The target is shikimate kinase from Desulfuribacillus: MAYNIYLVGMMGTGKTTIGKKLAEHLNRQFIDIDQYIVEEHGRSISDIFATNGEAYFRDLETDALRTISDKGETNPAVVATGGGAFERELNRKILMDSGKIVWLTTSIEEIVKRLNNDTTRPLLQTSEKKGKSQDSHNNELEQRITTLMASREHNYRLADIHVTTDNKSPEDIVEEITAKLPIKYNNLNG

The starting binder is a nanobody, numbered sequentially along its chain: DVQLVESGGGLVQPGGSLRLSCAYSGSFDYLINVDWYRQAPGKERELVAGIRITSDESADSTNYADSVKGRFTISRDSAKNTVYLQMNSLKPEDTAVYYCNANVLQGDKILSYWGQGTQVTVSS

In silico complex, binder last:
Amino acid sequence: MAYNIYLVGMMGTGKTTIGKKLAEHLNRQFIDIDQYIVEEHGRSISDIFATNGEAYFRDLETDALRTISDKGETNPAVVATGGGAFERELNRKILMDSGKIVWLTTSIEEIVKRLNNDTTRPLLQTSEKKGKSQDSHNNELEQRITTLMASREHNYRLADIHVTTDNKSPEDIVEEITAKLPIKYNNLNG
Amino acid sequence: DVQLVESGGGLVQPGGSLRLSCAYSGSFDYLINVDWYRQAPGKERELVAGIRITSDESADSTNYADSVKGRFTISRDSAKNTVYLQMNSLKPEDTAVYYCNANVLQGDKILSYWGQGTQVTVSS
Repeated sequence: MAYNIYLVGMMGTGKTTIGKKLAEHLNRQFIDIDQYIVEEHGRSISDIFATNGEAYFRDLETDALRTISDKGETNPAVVATGGGAFERELNRKILMDSGKIVWLTTSIEEIVKRLNNDTTRPLLQTSEKKGKSQDSHNNELEQRITTLMASREHNYRLADIHVTTDNKSPEDIVEEITAKLPIKYNNLNG
Repeated sequence: DVQLVESGGGLVQPGGSLRLSCAYSGSFDYLINVDWYRQAPGKERELVAGIRITSDESADSTNYADSVKGRFTISRDSAKNTVYLQMNSLKPEDTAVYYCNANVLQGDKILSYWGQGTQVTVSS
């Protein structure tokens, strides 16, 4: 019986950060699917997209999920998935058959803010930010993320556990996930 | 595929000026930002300047490393798909390979791309 814990949700919701902390808390290994693919193939995600295209990447994603699902029977993990990994029906079945699925939900405004911080550099926080004009500067990115979320939300809602991340510390989020998991997921011997 | 091509490097005397160009091309959903990095021999790559791309060039947000403030200016020309780094009052410590980096939205991914670099040498 596989006891993996899968984190699903949009980019910018903190799946990797929360996943690492959750894995530490539960004494499990942590796997990031995108990083797993990079390590297995010796190529960046950017290179795979540029050279082989998105459809090829999605096949690698499914292959990775199958392998991690199979390994979860003997070595349960916390697994951070990419934002689109839950869209393919076969992937949803693999995850549902091999563990519990946690949807991390974050407001669109916070996702955009985190993407800016994650892709920018701390030294670049000196730009002048006029509050109202900053909001207008982000409209196109925000619109694209909103459209993407709208197309994916119905699948994310199939997750076993739903956790909102806004205004919570990573530690609070980990505690909330742990409390909502079946007790057997908190103790691999028991 | 996304490609970045830097140009405009070269040899210049102290106090001189150079203008670097980063031409970007390819297929992506949204260009989030373009940054200039530099790497001097024996040193780590460091961020020099960045520009956050919007649909209105006047609304772009720019920022700079302390070491180049007041001397370097990042800008862009959306019609040419090009980001510029104007480097004035150049010093020997500005000698480095300068790299362009772009972050793009493509599907559910934020993908990062790098150019090959262009050499800037400030020497008498």

All structures and binding outcomes here are computational predictions, and none has been measured.

## Trial 1: N33T/D108E

N33T/D108E is predicted to impair binding severely relative to the starting design. In the binder's CDR3, Asp108 forms salt bridges with target Arg58 and Arg152 and hydrogen bonds to the backbone of target Gly83 and Gly84. Asn33, in CDR1, only grazes target Thr119 and Arg121.

The variant cannot be placed reliably, so its contacts are unknown. Glutamate keeps the charge, but its extra methylene may push the carboxylate out of position. The starting sequence remains the working design.

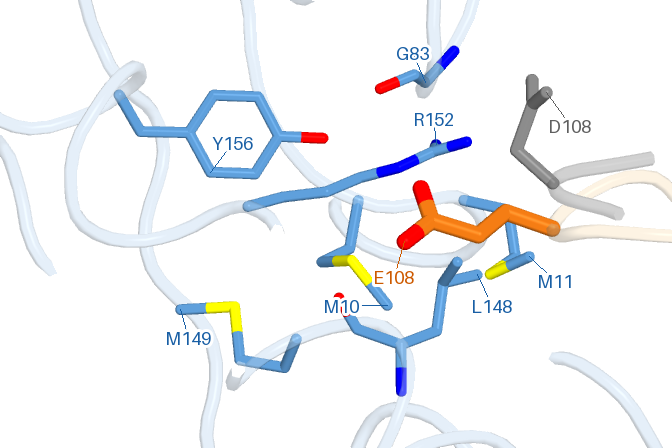
D108E laid onto the earlier pose, with the old side chain gray, the new one orange and target residues, including Met11, Gly83 and Arg152, blue. Throughout, dashed lines are the polar contacts of just the one model drawn; the text follows the consensus of the predictions, so the two can differ.

## Trial 2: R52L/S55Y/D108N

With R52L/S55Y/D108N, predicted binding falls sharply, and no dependable pose emerges. In CDR2, leucine cannot reproduce the hydrogen bond from binder Arg52 to target Asn116, and tyrosine adds bulk where binder Ser55 brushes target Glu140. Asparagine at binder position 108 keeps aspartate's size but lacks the charge that suits the target's arginines. Any of these could contribute, and all are dropped.

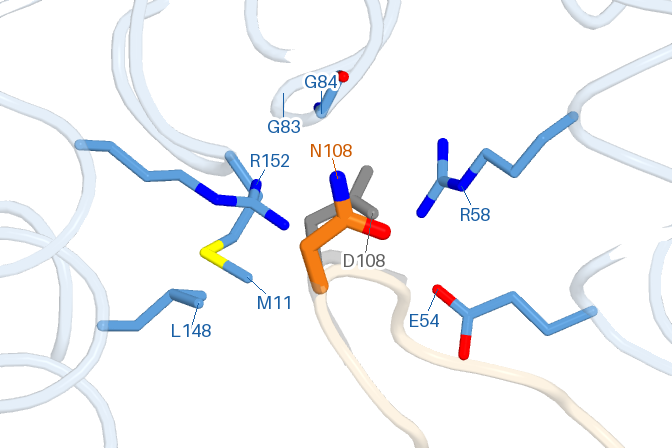
D108N superimposed on the earlier pose, with target Arg58, Gly83, Gly84 and Arg152.

## Trial 3: Y30L/D35E/S112L

Y30L/D35E/S112L is predicted to improve binding. In CDR1, Tyr30 lies against target Glu140, Leu141 and Arg144, whereas the smaller leucine meets only Leu141. Binder Glu35 preserves aspartate's salt bridge to target Arg121, and its packing moves from that arginine to target Leu124. Binder position 112 hydrogen bonds to target Ser46 through its backbone, which leucine can do as well as serine.

Elsewhere, binder Arg52 gains contact with target His137, and binder Leu105 with target Met11. The benefit may come from this redistributed packing, though no single substitution can be credited. All three enter the working design.

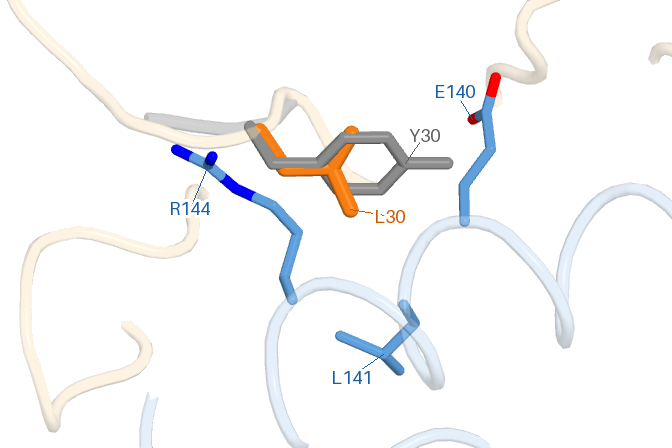
Y30L beside target Glu140, Leu141 and Arg144.

## Trial 4: G107W/D108S

A large loss of binding is predicted for G107W/D108S. Binder Gly107 lightly touches target Met11 and Leu148, where there may be no room for an indole ring. Next door, serine removes the charge with which binder Asp108 engages target Arg58 and Arg152. With no trustworthy pose, both explanations remain inferences, and the pair is discarded.

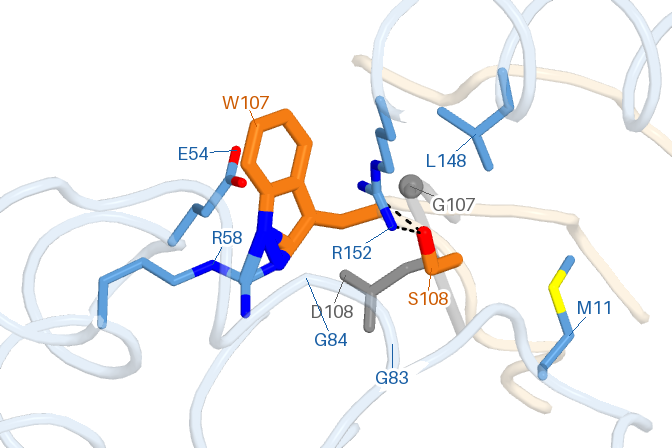
G107W/D108S among target Met11, Arg58, Gly83, Leu148 and Arg152.

## Trial 5: L30H/Y113W

L30H/Y113W is expected to impair binding greatly, and it leaves the binder's placement unresolved. Histidine puts a polar ring where binder Leu30 makes a hydrophobic contact with target Leu141. In CDR3, tryptophan enlarges the ring that Tyr113 rests against target Ser46. Either polarity or bulk could be responsible, and the working design stays as it is.

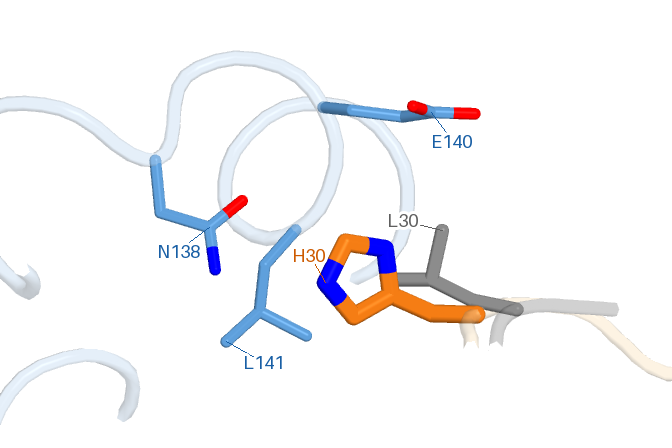
L30H near target Asn138, Glu140 and Leu141.

## Trial 6: S58E/Q106F/K109V

Predicted binding is far weaker with S58E/Q106F/K109V, which yields no reliable complex. In CDR3, Lys109 pairs its charged tip with target Asp34 and lays its chain against target Ile45, Phe49 and Phe57. Short, uncharged valine cannot do both jobs, making it a plausible cause. However, binder Gln106 also changes at its contact with target Phe49, and binder Ser58, which has no steady partner, acquires a charge. None of the three is kept.

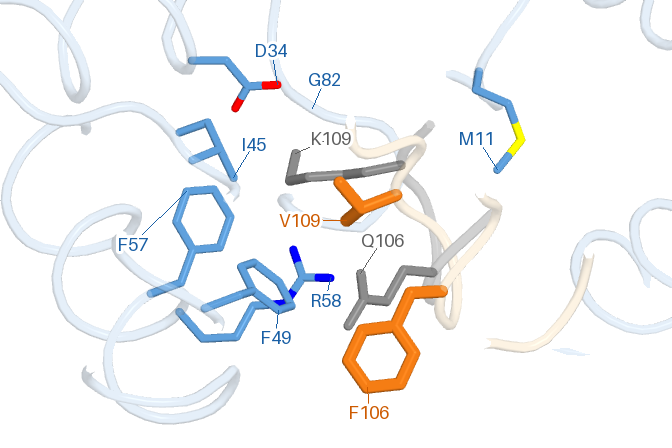
Q106F/K109V with target Asp34, Ile45, Phe49 and Phe57.

## Trial 7: E35L/L105R/D108Q

E35L/L105R/D108Q is predicted to impair binding heavily. It neutralizes binder Glu35, which pairs with target Arg121, and binder Asp108, which pairs with target Arg58 and Arg152. It also puts a positive charge where binder Leu105 meets target Met11 and Arg144. The new contacts cannot be assigned, but each change seems poorly suited to an arginine-rich surface. The variant is set aside.

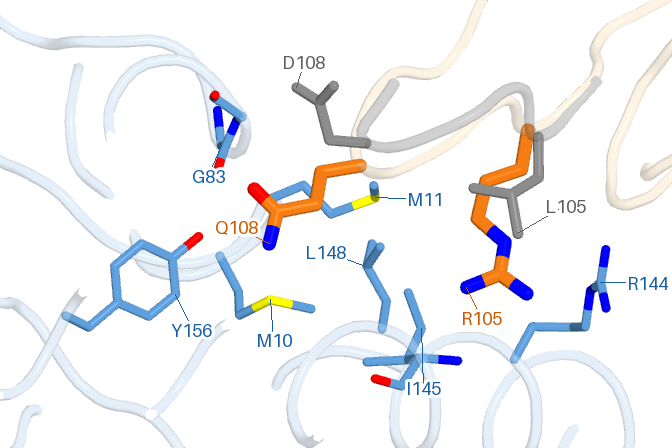
L105R/D108Q overlaid on the earlier pose, with target Met11, Gly83, Gly84 and Arg144.

## Trial 8: L30F/Q106W

For L30F/Q106W, the prediction is improved binding. Binder Phe30 spans target Glu140, Leu141 and Arg144, where leucine reaches only Leu141. Binder Trp106 keeps glutamine's contact with target Phe49 and extends to Ala50. Broad aromatic faces probably cover these patches more fully, although their separate contributions are unknown.

Binder Val2 and Ile32 also gain contacts with target Ala50 and Leu141, respectively, and binder Tyr113 adds a hydrogen bond to the backbone of target Ser46. Binder Glu35 loses its salt bridge to target Arg121, which suggests that this pairing is dispensable. Both substitutions join the working design.

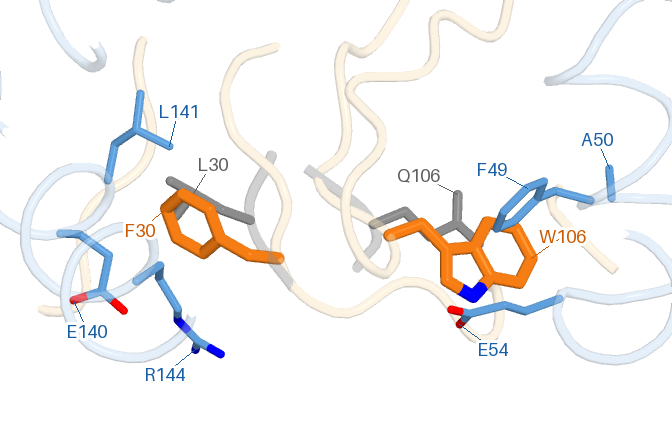
L30F/Q106W with target Phe49, Ala50, Glu140, Leu141 and Arg144.

## Trial 9: L111I/L112F

L111I/L112F is predicted to weaken binding greatly. In CDR3, Leu111 sits against target Ile45, Ser46 and Phe49, but isoleucine, which branches closer to the backbone, misses Ile45. Binder Phe112 retains the backbone hydrogen bond to target Ser46.

Binder Asp1 and Val2 lose their contacts with target Ala50, while binder Asp108 regains a salt bridge to target Arg152 that the working design now lacks. Poorer shape matching may outweigh that gain. Neither substitution is carried forward.

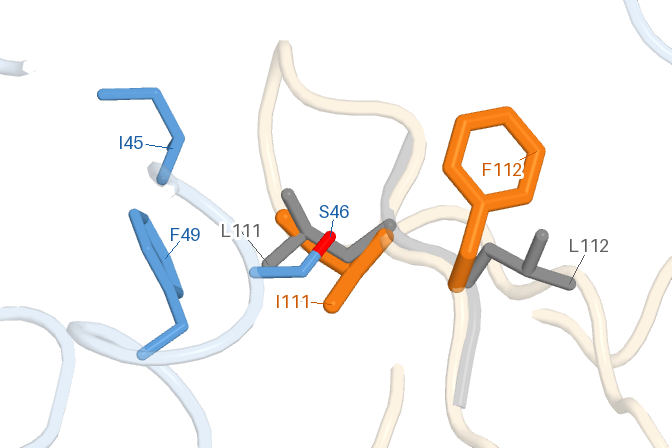
L111I/L112F beside target Ile45, Ser46 and Phe49.

## Trial 10: T54N/L111S

Computed binding drops steeply with T54N/L111S, and the binder has no well-defined placement. Thr54, in CDR2, only skims target Glu140, so suspicion falls mainly on binder position 111. A small, polar serine would leave the hydrophobic side chains of target Ile45 and Phe49 less covered. The working design is unchanged.

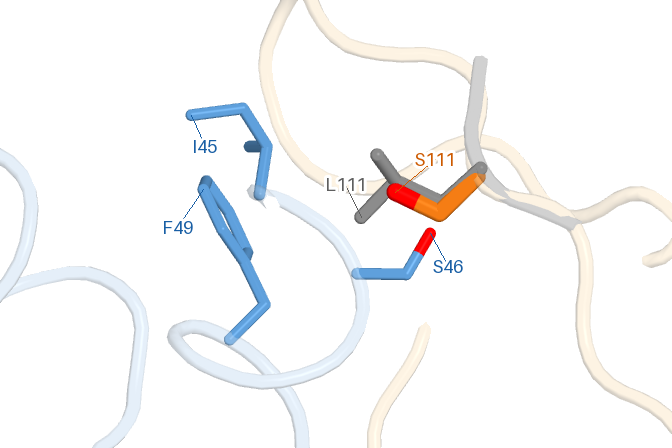
L111S laid onto the earlier pose, with target Ile45, Ser46 and Phe49.

## Trial 11: F30G/S55A/I110K

F30G/S55A/I110K is predicted to impair binding. Without its ring, binder position 30 keeps only a glancing contact with target Arg144. Binder Ala55 settles against target Asn139 and Glu140, and binder Lys110 preserves isoleucine's contact with target Leu115 while adding a hydrogen bond to its backbone.

The pose shifts, however, and binder Asn33, Arg52 and Asn103 lose interactions with target Thr119. The local gains apparently fail to repay these losses, and the variant is dropped.

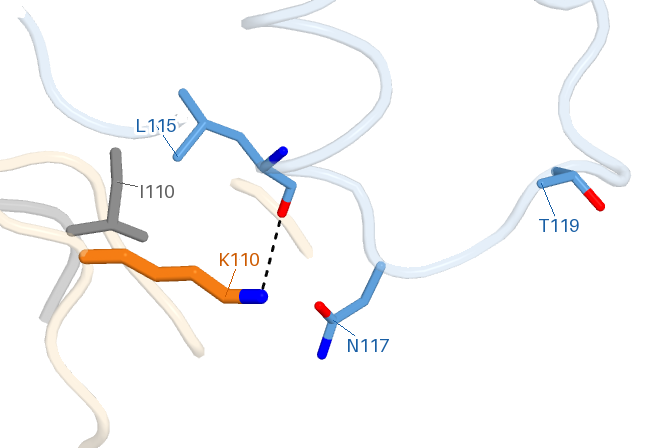
I110K near target Leu115, Asn117 and Thr119.

## Trial 12: F30Y/I53P/G107P

Much weaker binding is predicted for F30Y/I53P/G107P. Binder Tyr30 meets the same target residues as phenylalanine, and positions 53 in CDR2 and 107 in CDR3 remain marginal contacts, so the edited sites explain little. Proline restricts the backbone and may strain either loop. Elsewhere, binder Val2 and Trp106 lose contact with target Ala50, although binder Asp1 now rests against it. These substitutions are not retained.

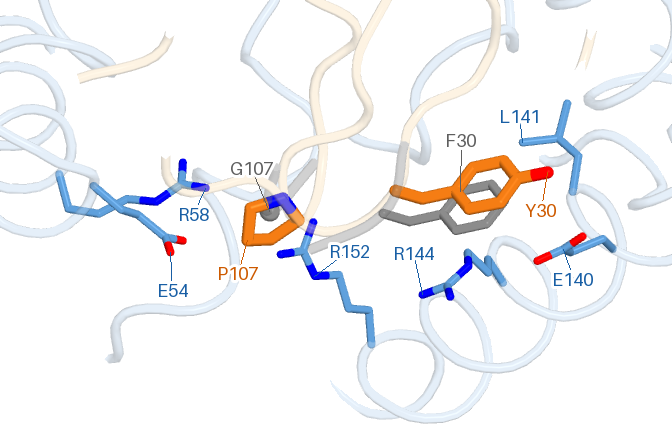
F30Y/G107P with target Glu54, Glu140, Leu141, Arg144 and Arg152.

## Trial 13: F30Y/W106Q

F30Y/W106Q, which restores two starting residues, is predicted to impair binding severely. Binder Gln106 still meets target Phe49 but no longer reaches Ala50. Binder Tyr30 keeps phenylalanine's partners, yet nearby Ile32 loses target Leu141, as it also does in trial 12. The result supports keeping Phe30 and Trp106 in the working design, without showing which matters more.

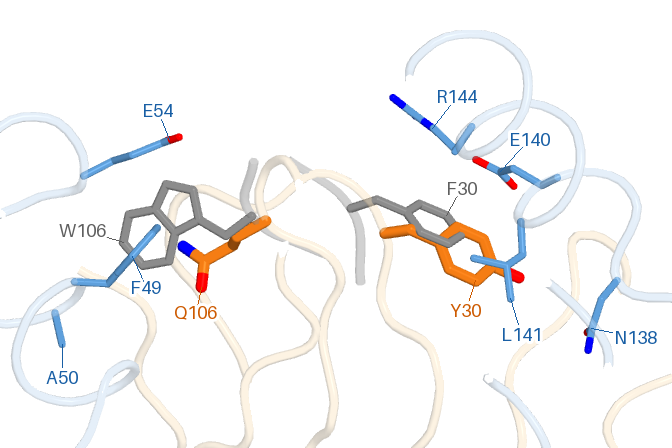
F30Y/W106Q with target Phe49, Ala50, Glu140, Leu141 and Arg144.

## Trial 14: D108S/K109R/Y113W

Modelled binding suffers greatly with D108S/K109R/Y113W. Binder Ser108 hydrogen bonds to target Arg152 but gives up aspartate's salt bridge to target Arg58 and its hydrogen bonds to Gly83 and Gly84. Binder Arg109 keeps the salt bridge to target Asp34, adds one to Glu61 and bonds to the Gly83 backbone, but leaves Phe49. Binder Trp113 loses tyrosine's hydrogen bond to the backbone of target Ser46. The new polar contacts seem unable to replace the old arrangement, and the working design stands.

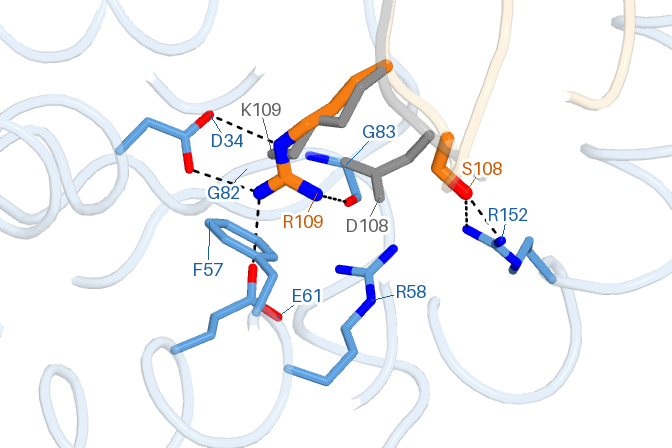
D108S/K109R among target Asp34, Arg58, Glu61, Gly83 and Arg152.

## Trial 15: S55D/K109E/L111K

S55D/K109E/L111K is predicted to impair binding drastically, leaving no credible pose. Judging from the working design, binder Glu109 would face the like charge of target Asp34, and binder Asp55 would lie near target Glu140. Binder Lys111 would bring a charge to the hydrophobic patch at target Ile45 and Phe49. Each is a plausible mismatch, and none is adopted.

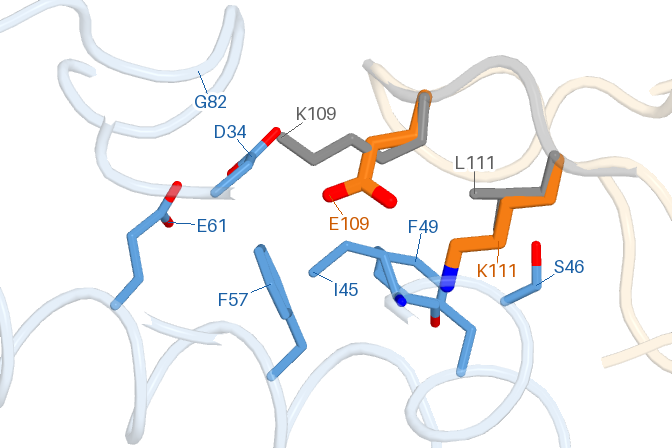
K109E/L111K superimposed on the earlier pose, with target Asp34, Ile45, Phe49 and Phe57.

## What the predictions favor

The best design carries Y30F/D35E/Q106W/S112L, accumulated in trials 3 and 8. It is predicted to bind far better than the starting design, with moderate confidence in the modelled interface.

Its sequence is: DVQLVESGGGLVQPGGSLRLSCAYSGSFDFLINVEWYRQAPGKERELVAGIRITSDESADSTNYADSVKGRFTISRDSAKNTVYLQMNSLKPEDTAVYYCNANVLWGDKILLYWGQGTQVTVSS

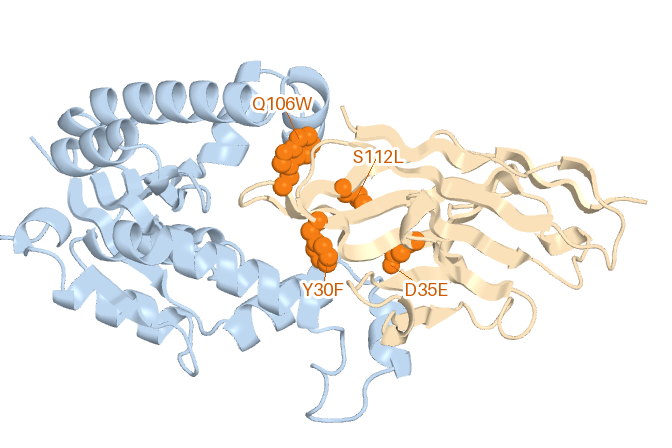
The whole final complex, with the target pale blue, the binder pale orange and the side chains that differ from the start as orange spheres.

The predictions favor a CDR3 closely matched in charge and shape. Binder Asp108 offers a short carboxylate to target Arg58 and the backbone of Gly83 and Gly84. Binder Lys109 combines a positive tip for target Asp34 with an aliphatic chain for Phe49 and Phe57, and binder Leu111 covers target Ile45 and Phe49.

Around this core, aromatic side chains are favored: binder Phe30 against target Leu141 and its neighbors, binder Trp106 over target Phe49 and Ala50, and binder Tyr113 at target Ser46. Binder position 112 contributes through its backbone, and binder Arg52 supplies hydrogen bonds to target Asn116, Thr119 and Thr120.

Because every trial combines substitutions, these preferences are inferred rather than isolated. Within that limit, the predictions argue against lengthening or neutralizing binder Asp108, replacing Lys109, making Leu111 polar or differently branched, and putting bulk or rigidity at Gly107.